Researcher: The surface this nanobody covers on its target, a phage envelope protein, is mostly helices and loops.

The target sequence is: MFTLQQIDELHARLGKAKTLALYVRSLHAIGVEHYESYVADGHSEYFGKDGYTIVSPPVHNPLVIADVSQPESFLQHLRRHELGETGYMDMSRGLAESGIEKWSVDAVGMTMTFYDMAGNAMLVNEIS

The starting binder is: EVQLVESGGGLVQPGGSLRLSCAASGVTSPVIRGGWFRQAPGKGREFVATHSSTGGTTRTNYADSVKGRFTISRDNAGNSVYLQMNSLRAEDTAVYYCLFLVDDPDYLGYPYQYWGQGTQVTVSS

Predicted structure:
Amino acid sequence: MFTLQQIDELHARLGKAKTLALYVRSLHAIGVEHYESYVADGHSEYFGKDGYTIVSPPVHNPLVIADVSQPESFLQHLRRHELGETGYMDMSRGLAESGIEKWSVDAVGMTMTFYDMAGNAMLVNEIS
Amino acid sequence: EVQLVESGGGLVQPGGSLRLSCAASGVTSPVIRGGWFRQAPGKGREFVATHSSTGGTTRTNYADSVKGRFTISRDNAGNSVYLQMNSLRAEDTAVYYCLFLVDDPDYLGYPYQYWGQGTQVTVSS
């Protein structure tokens, strides 16, 4: 069974944009099948086999998620962060203001999906 | 790069007080959250306290076992975090580690975690 400490160690080595695929594959190797990261406070839920689940603590004080999604604004904030132009908090505020509730990483299928508050998939990326 | 150095540990009698300090050097990005964890012999690392000032408000959080006795604070620049420990008990004996979550733009999806080397607190009569 995987632990938050194992995940933190993997993220420290591989949590950068250029190593994302290896990070997700490494998570799968320790038993993570998918995880969800929530924009409102930065916590994540990691899911393994047989219903095994662990939850990380909140990263930051709560943000208000807009009820109406704004796809163009969302994509701009996400892109800037992926390019290293903004940090985690600026990205999180931008996603919250753009109506993004969470993103889900499927470690089996190697995809990342961003969802609004209504559960609409706002972007689906392959992790390569 | 970023290094965290704890200080202020030592030997103290039950009922006594200690103030732990954790200073970060090499920080070039904002600190999102600071905190303290501890590890007693034969036990896992456990949460003690956190201080977060993101979102325009300051929030502190404490483990139930220390609530009312310990106080976490940060300096104005946010690069040092402190733990005032009052009314110490034998069960508070542990190595105390500070933790900083840093908003490093090279990392995706989660801030980078920095841990200190630990400082020993021993509460013994």

Modeller: The binder's CDR1 and CDR2 meet the target loop from P58 to P62, while CDR3 reaches across target H11, H81 and Y88. Numbering is sequential along each chain, without an antibody scheme. Every structure and binding outcome here is a computed prediction rather than a measurement. Each variant is compared with the baseline, the best design so far.

Researcher: Binder Y110, in CDR3, rests against target H11 and V59. How does Y to F at position 110 compare with the baseline in predicted affinity?

Modeller: It falls far short, and Y110 stays. The variant cannot be placed reliably on the target. Only a hydroxyl is removed, so a polar tip may matter here, though the contacts don't show why.

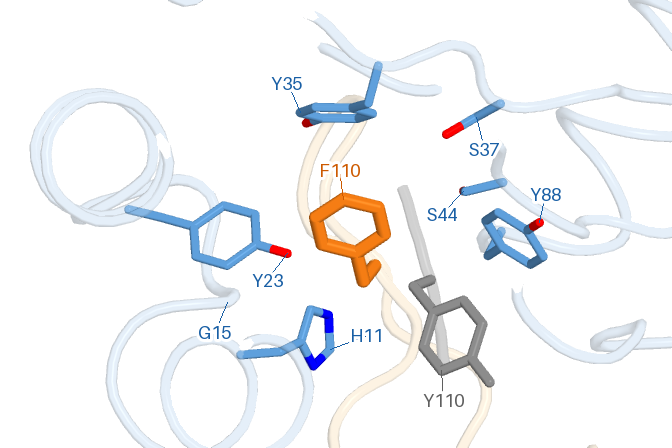
Y to F at position 110, with the old side chain gray, the new one orange, and target residues including H11, Y23 and Y88 blue. Here and below, any dashes link polar atoms that lie close in one sampled model; a bond that most other predictions lack is treated as absent in the text.

Researcher: Binder D106, also in CDR3, only grazes target G15, K16 and A17. What happens to modelled affinity with D to T at position 106?

Modeller: It falls sharply, so D106 stays. No dependable bound arrangement emerges. Such light contacts don't explain the loss, but aspartate may help shape the loop or complement target K16's charge.

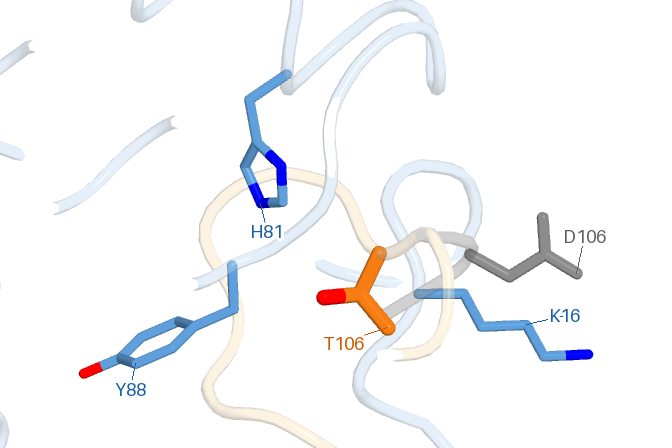
D to T at position 106, overlaid on the baseline's pose beside target K16, H81 and Y88.

Researcher: CDR3's L108 lies against target A17 and H81, and its backbone hydrogen-bonds to H11 and G15. True or false: L to F at position 108 strengthens predicted binding.

Modeller: True, and F108 joins the baseline. It loses the H11 bond but keeps the rest and adds target L20, L78, E82 and M112. Binder G109 also gains a backbone hydrogen bond to target H81. The larger ring probably fills a partly hydrophobic hollow more completely.

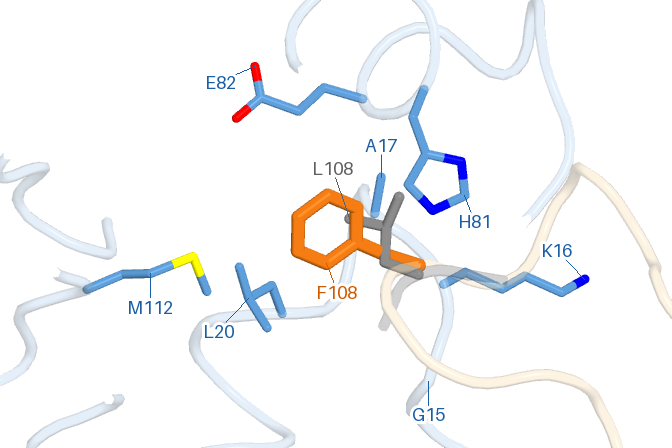
L to F at position 108, among target A17, L20, H81, E82 and M112.

Researcher: CDR2's S52 hydrogen-bonds to target N61. Does S to I at position 52 improve predicted binding over the baseline?

Modeller: Yes, and it is carried forward. Isoleucine trades that bond for packing against target P58, H60 and N61. Covering more of this loop seems to be worth more than the serine's polar link.

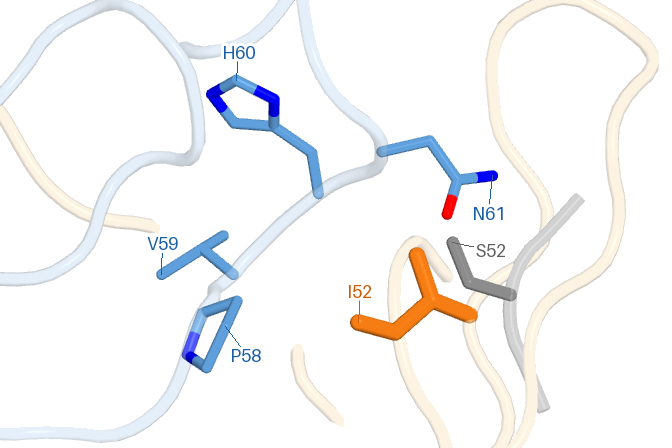
S to I at position 52, beside target P58, V59, H60 and N61.

Researcher: Binder G109, in CDR3, has just that backbone bond to target H81. Is modelled complex formation favoured or disfavoured by G to L at position 109?

Modeller: Favoured, so L109 is kept. The bond survives, and the new side chain meets target M91, W103 and M112. Binder F108 exchanges target M112 for K16, and binder T54 loses a contact with target M89. Leucine likely buries a hydrophobic patch that glycine cannot reach.

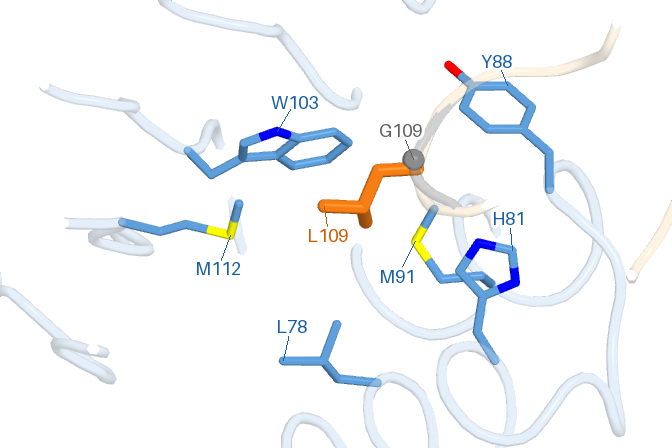
G to L at position 109, among target H81, M91, W103 and M112.

Researcher: Binder Y110 still rests on target H11 and V59. Does Y to R at position 110 leave predicted affinity intact?

Modeller: Yes, it is about the same, and the baseline keeps tyrosine. Arginine retains target H11, loses V59 and forms a salt bridge with D8, perhaps an even trade. Since phenylalanine fares so poorly, a long side chain with a polar end may be what counts.

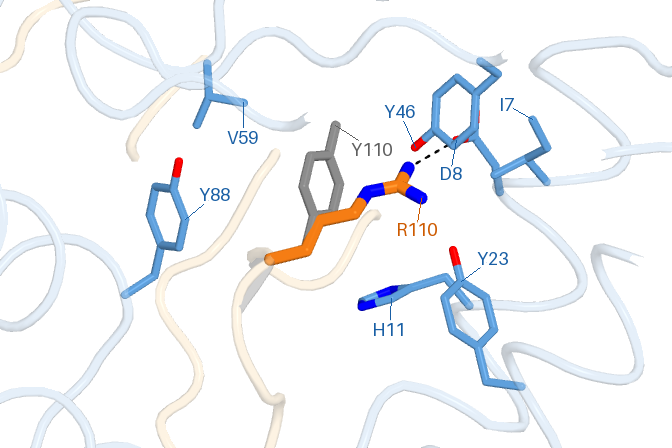
Y to R at position 110, near target D8, H11 and V59.

Researcher: CDR2's S53 only brushes target N61. How does S to L at position 53 compare in predicted affinity?

Modeller: It matches the baseline closely and is not adopted. Leucine finds no lasting partner, probably because it lies outside the interface. Elsewhere, CDR3 gains contacts with target K16 and H81, while CDR1 and CDR2 lose some packing around target P58 and H60.

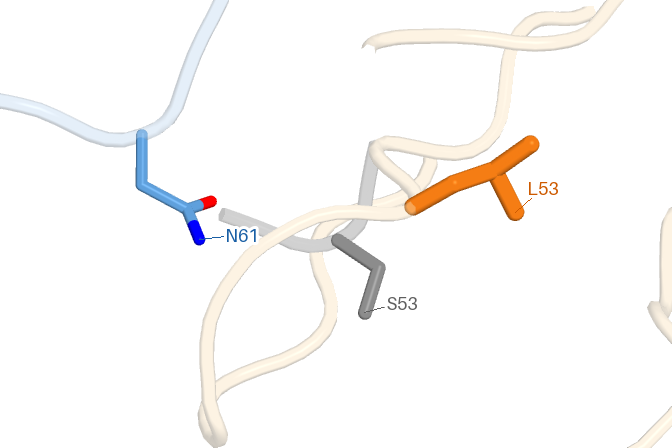
S to L at position 53, with target N61.

Researcher: CDR2's T54 sits against target H60 and makes backbone and side-chain hydrogen bonds with N61. What happens to computed affinity with T to L at position 54?

Modeller: It falls, so T54 stays. Leucine merely skims target N61 and M89. Binder L109 also loses target H81 and M91, although its neighbours gain contacts. The likely cause is replacing a compact hydrogen-bonding residue with a bulkier, nonpolar one.

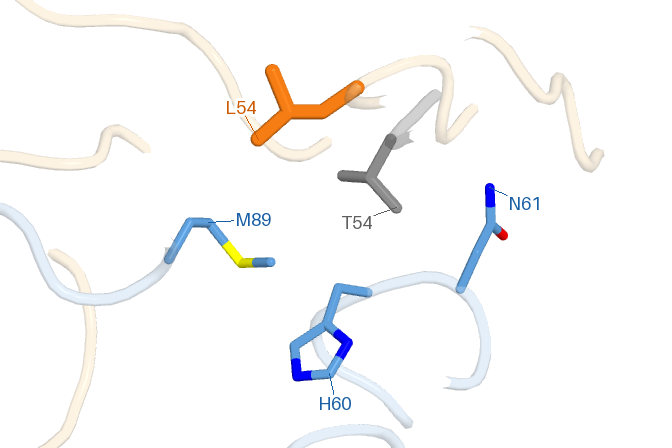
T to L at position 54, near target H60, N61 and M89.

Researcher: Binder R59, in CDR2, lies along target N61 and P62. True or false: R to Y at position 59 strengthens predicted binding.

Modeller: False; it weakens, and R59 remains. Tyrosine touches the same target residues, so the local contacts don't explain it. CDR3's contacts shift as in the previous variant, and the rigid ring may be seating the binder differently.

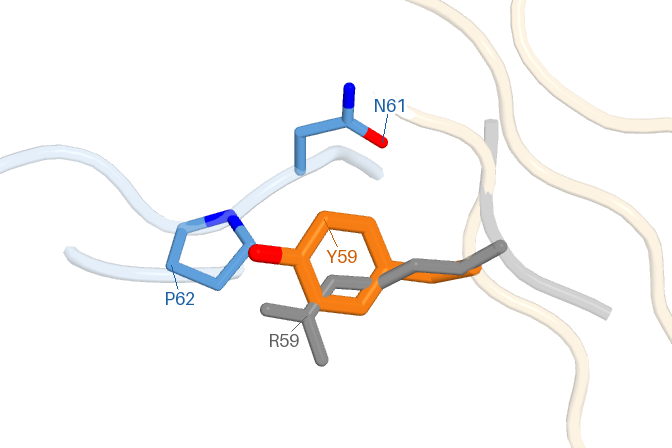
R to Y at position 59, beside target N61 and P62.

Researcher: CDR3's Y112 leans on target A12. Does Y to R at position 112 improve modelled binding?

Modeller: Yes, and R112 enters the baseline. Yet arginine has no persistent target contact, binder I32 loses target H60, and binder Q113 loses its hydrogen bond to target D8. The contacts don't account for the gain. Longer-range attraction to acidic target residues is one possibility.

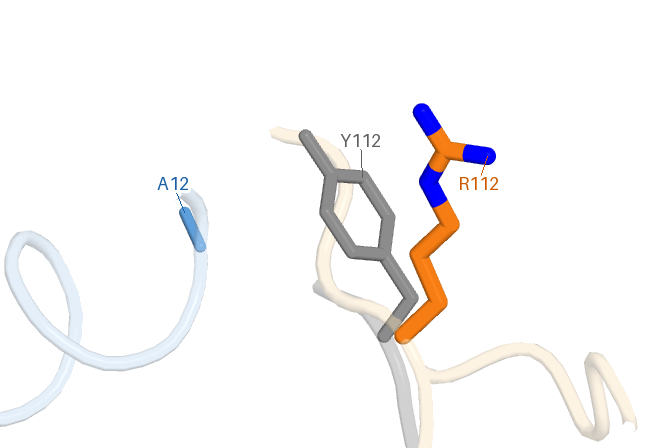
Y to R at position 112, with target A12.

Researcher: CDR3's D103 nestles against target G87, Y88 and M89, hydrogen-bonding to the backbone of Y88 and M89. Is predicted complex formation favoured or disfavoured by D to N at position 103?

Modeller: Neither, so D103 stays. Asparagine keeps those bonds, adds one to target D90 and loses the packing on Y88, with mixed gains and losses elsewhere. This suggests that hydrogen bonding matters more here than negative charge.

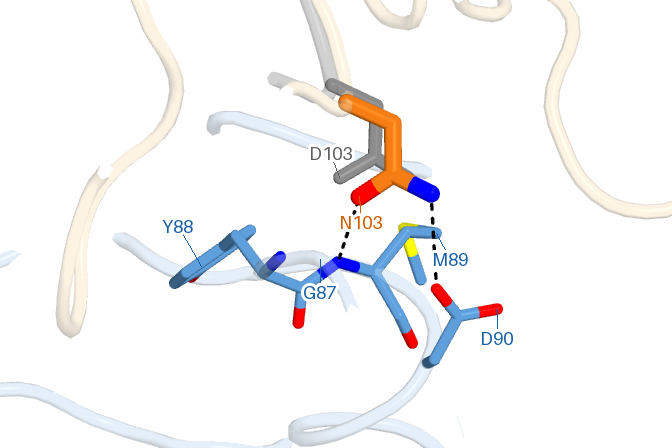
D to N at position 103, beside target G87, Y88, M89 and D90.

Researcher: CDR1's I32 touches target V59 and M89. Does I to W at position 32 leave predicted affinity intact?

Modeller: No, it drops steeply, and I32 is retained. Tryptophan makes no stable contact with the target, and new contacts from binder R33, P105 and D106 don't compensate. The indole is probably too bulky for the hydrophobic spot that isoleucine fits.

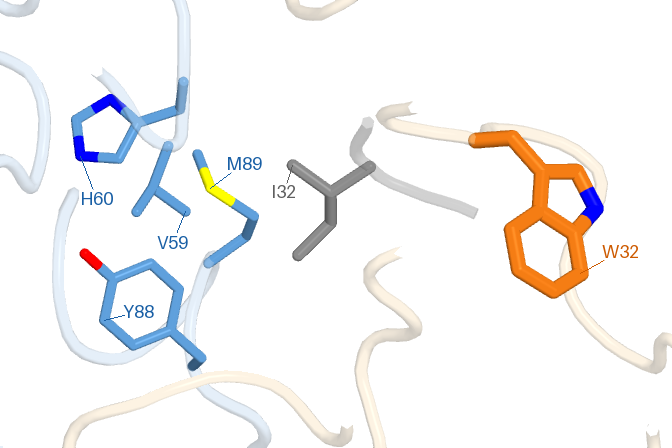
I to W at position 32, near target V59, H60, Y88 and M89.

Researcher: Binder T54 still holds target H60 and N61. How does T to K at position 54 compare in computed affinity?

Modeller: It falls short of the baseline, which keeps threonine. Lysine makes only glancing contact with target N61, and binder R59 shifts from target N61 to P58. Like leucine, lysine seems unable to reproduce threonine's close hydrogen bonding, despite being polar.

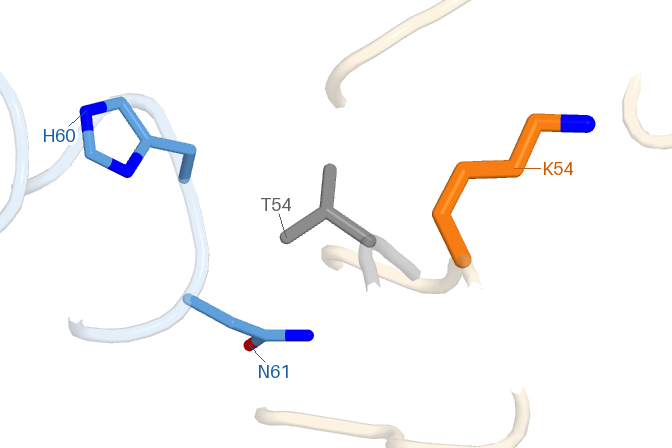
T to K at position 54, beside target H60 and N61.

Researcher: CDR2's T58 has only faint contact with target N61. What happens to predicted affinity with T to Q at position 58?

Modeller: It holds steady, and the baseline is unchanged. Glutamine's contact is just as faint, though binder I32 regains target H60. This side chain probably contributes little to the interface.

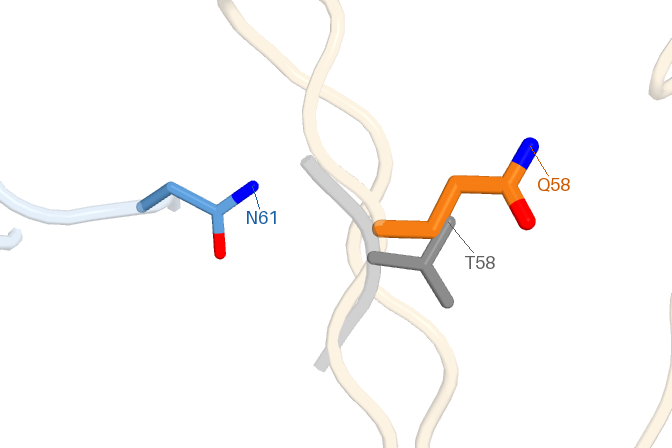
T to Q at position 58, with target N61.

Researcher: CDR2's T57 hydrogen-bonds through its backbone to target N61. True or false: T to A at position 57 strengthens modelled binding.

Modeller: False; it is essentially unchanged, and T57 stays. Alanine makes the same backbone bond, which presumably explains why trimming the side chain costs so little.

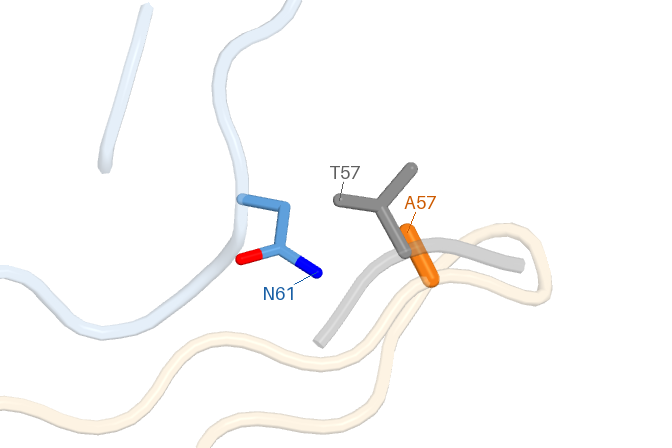
T to A at position 57, with target N61.

Researcher: Which design is best overall?

Modeller: The one with four mutations: S to I at position 52, L to F at position 108, G to L at position 109 and Y to R at position 112. It is predicted to bind far better than the starting design, and its interface is modelled with confidence.

Its sequence is: EVQLVESGGGLVQPGGSLRLSCAASGVTSPVIRGGWFRQAPGKGREFVATHISTGGTTRTNYADSVKGRFTISRDNAGNSVYLQMNSLRAEDTAVYYCLFLVDDPDYFLYPRQYWGQGTQVTVSS

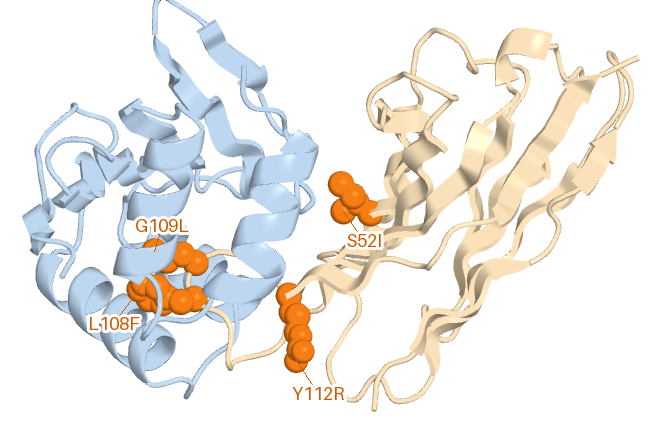
The whole final complex, with the target pale blue, the binder pale orange and the mutated side chains as orange spheres.

Researcher: What does this target want from a binder?

Modeller: The predictions favour hydrophobic side chains sized to their sites: an aromatic at binder position 108 against target L20, L78 and H81, leucine at 109 against target M91, W103 and M112, and isoleucines at 32 and 52 along the target loop around V59. They also favour polar anchors: threonine at binder position 54 for target N61, aspartate or asparagine at 103 for the backbone of target Y88 and M89, and tyrosine or arginine at 110 beside target H11. Arginine does better than tyrosine at binder positions 59 and 112, for unclear reasons, while 53, 57 and 58 tolerate the mutations tried.

On the binder, the predictions argue against tryptophan's bulk at 32, longer side chains such as leucine or lysine at 54, and removing the polar tip at 110. They also argue against threonine in place of D106, a residue that appears to matter far more than its light contacts suggest.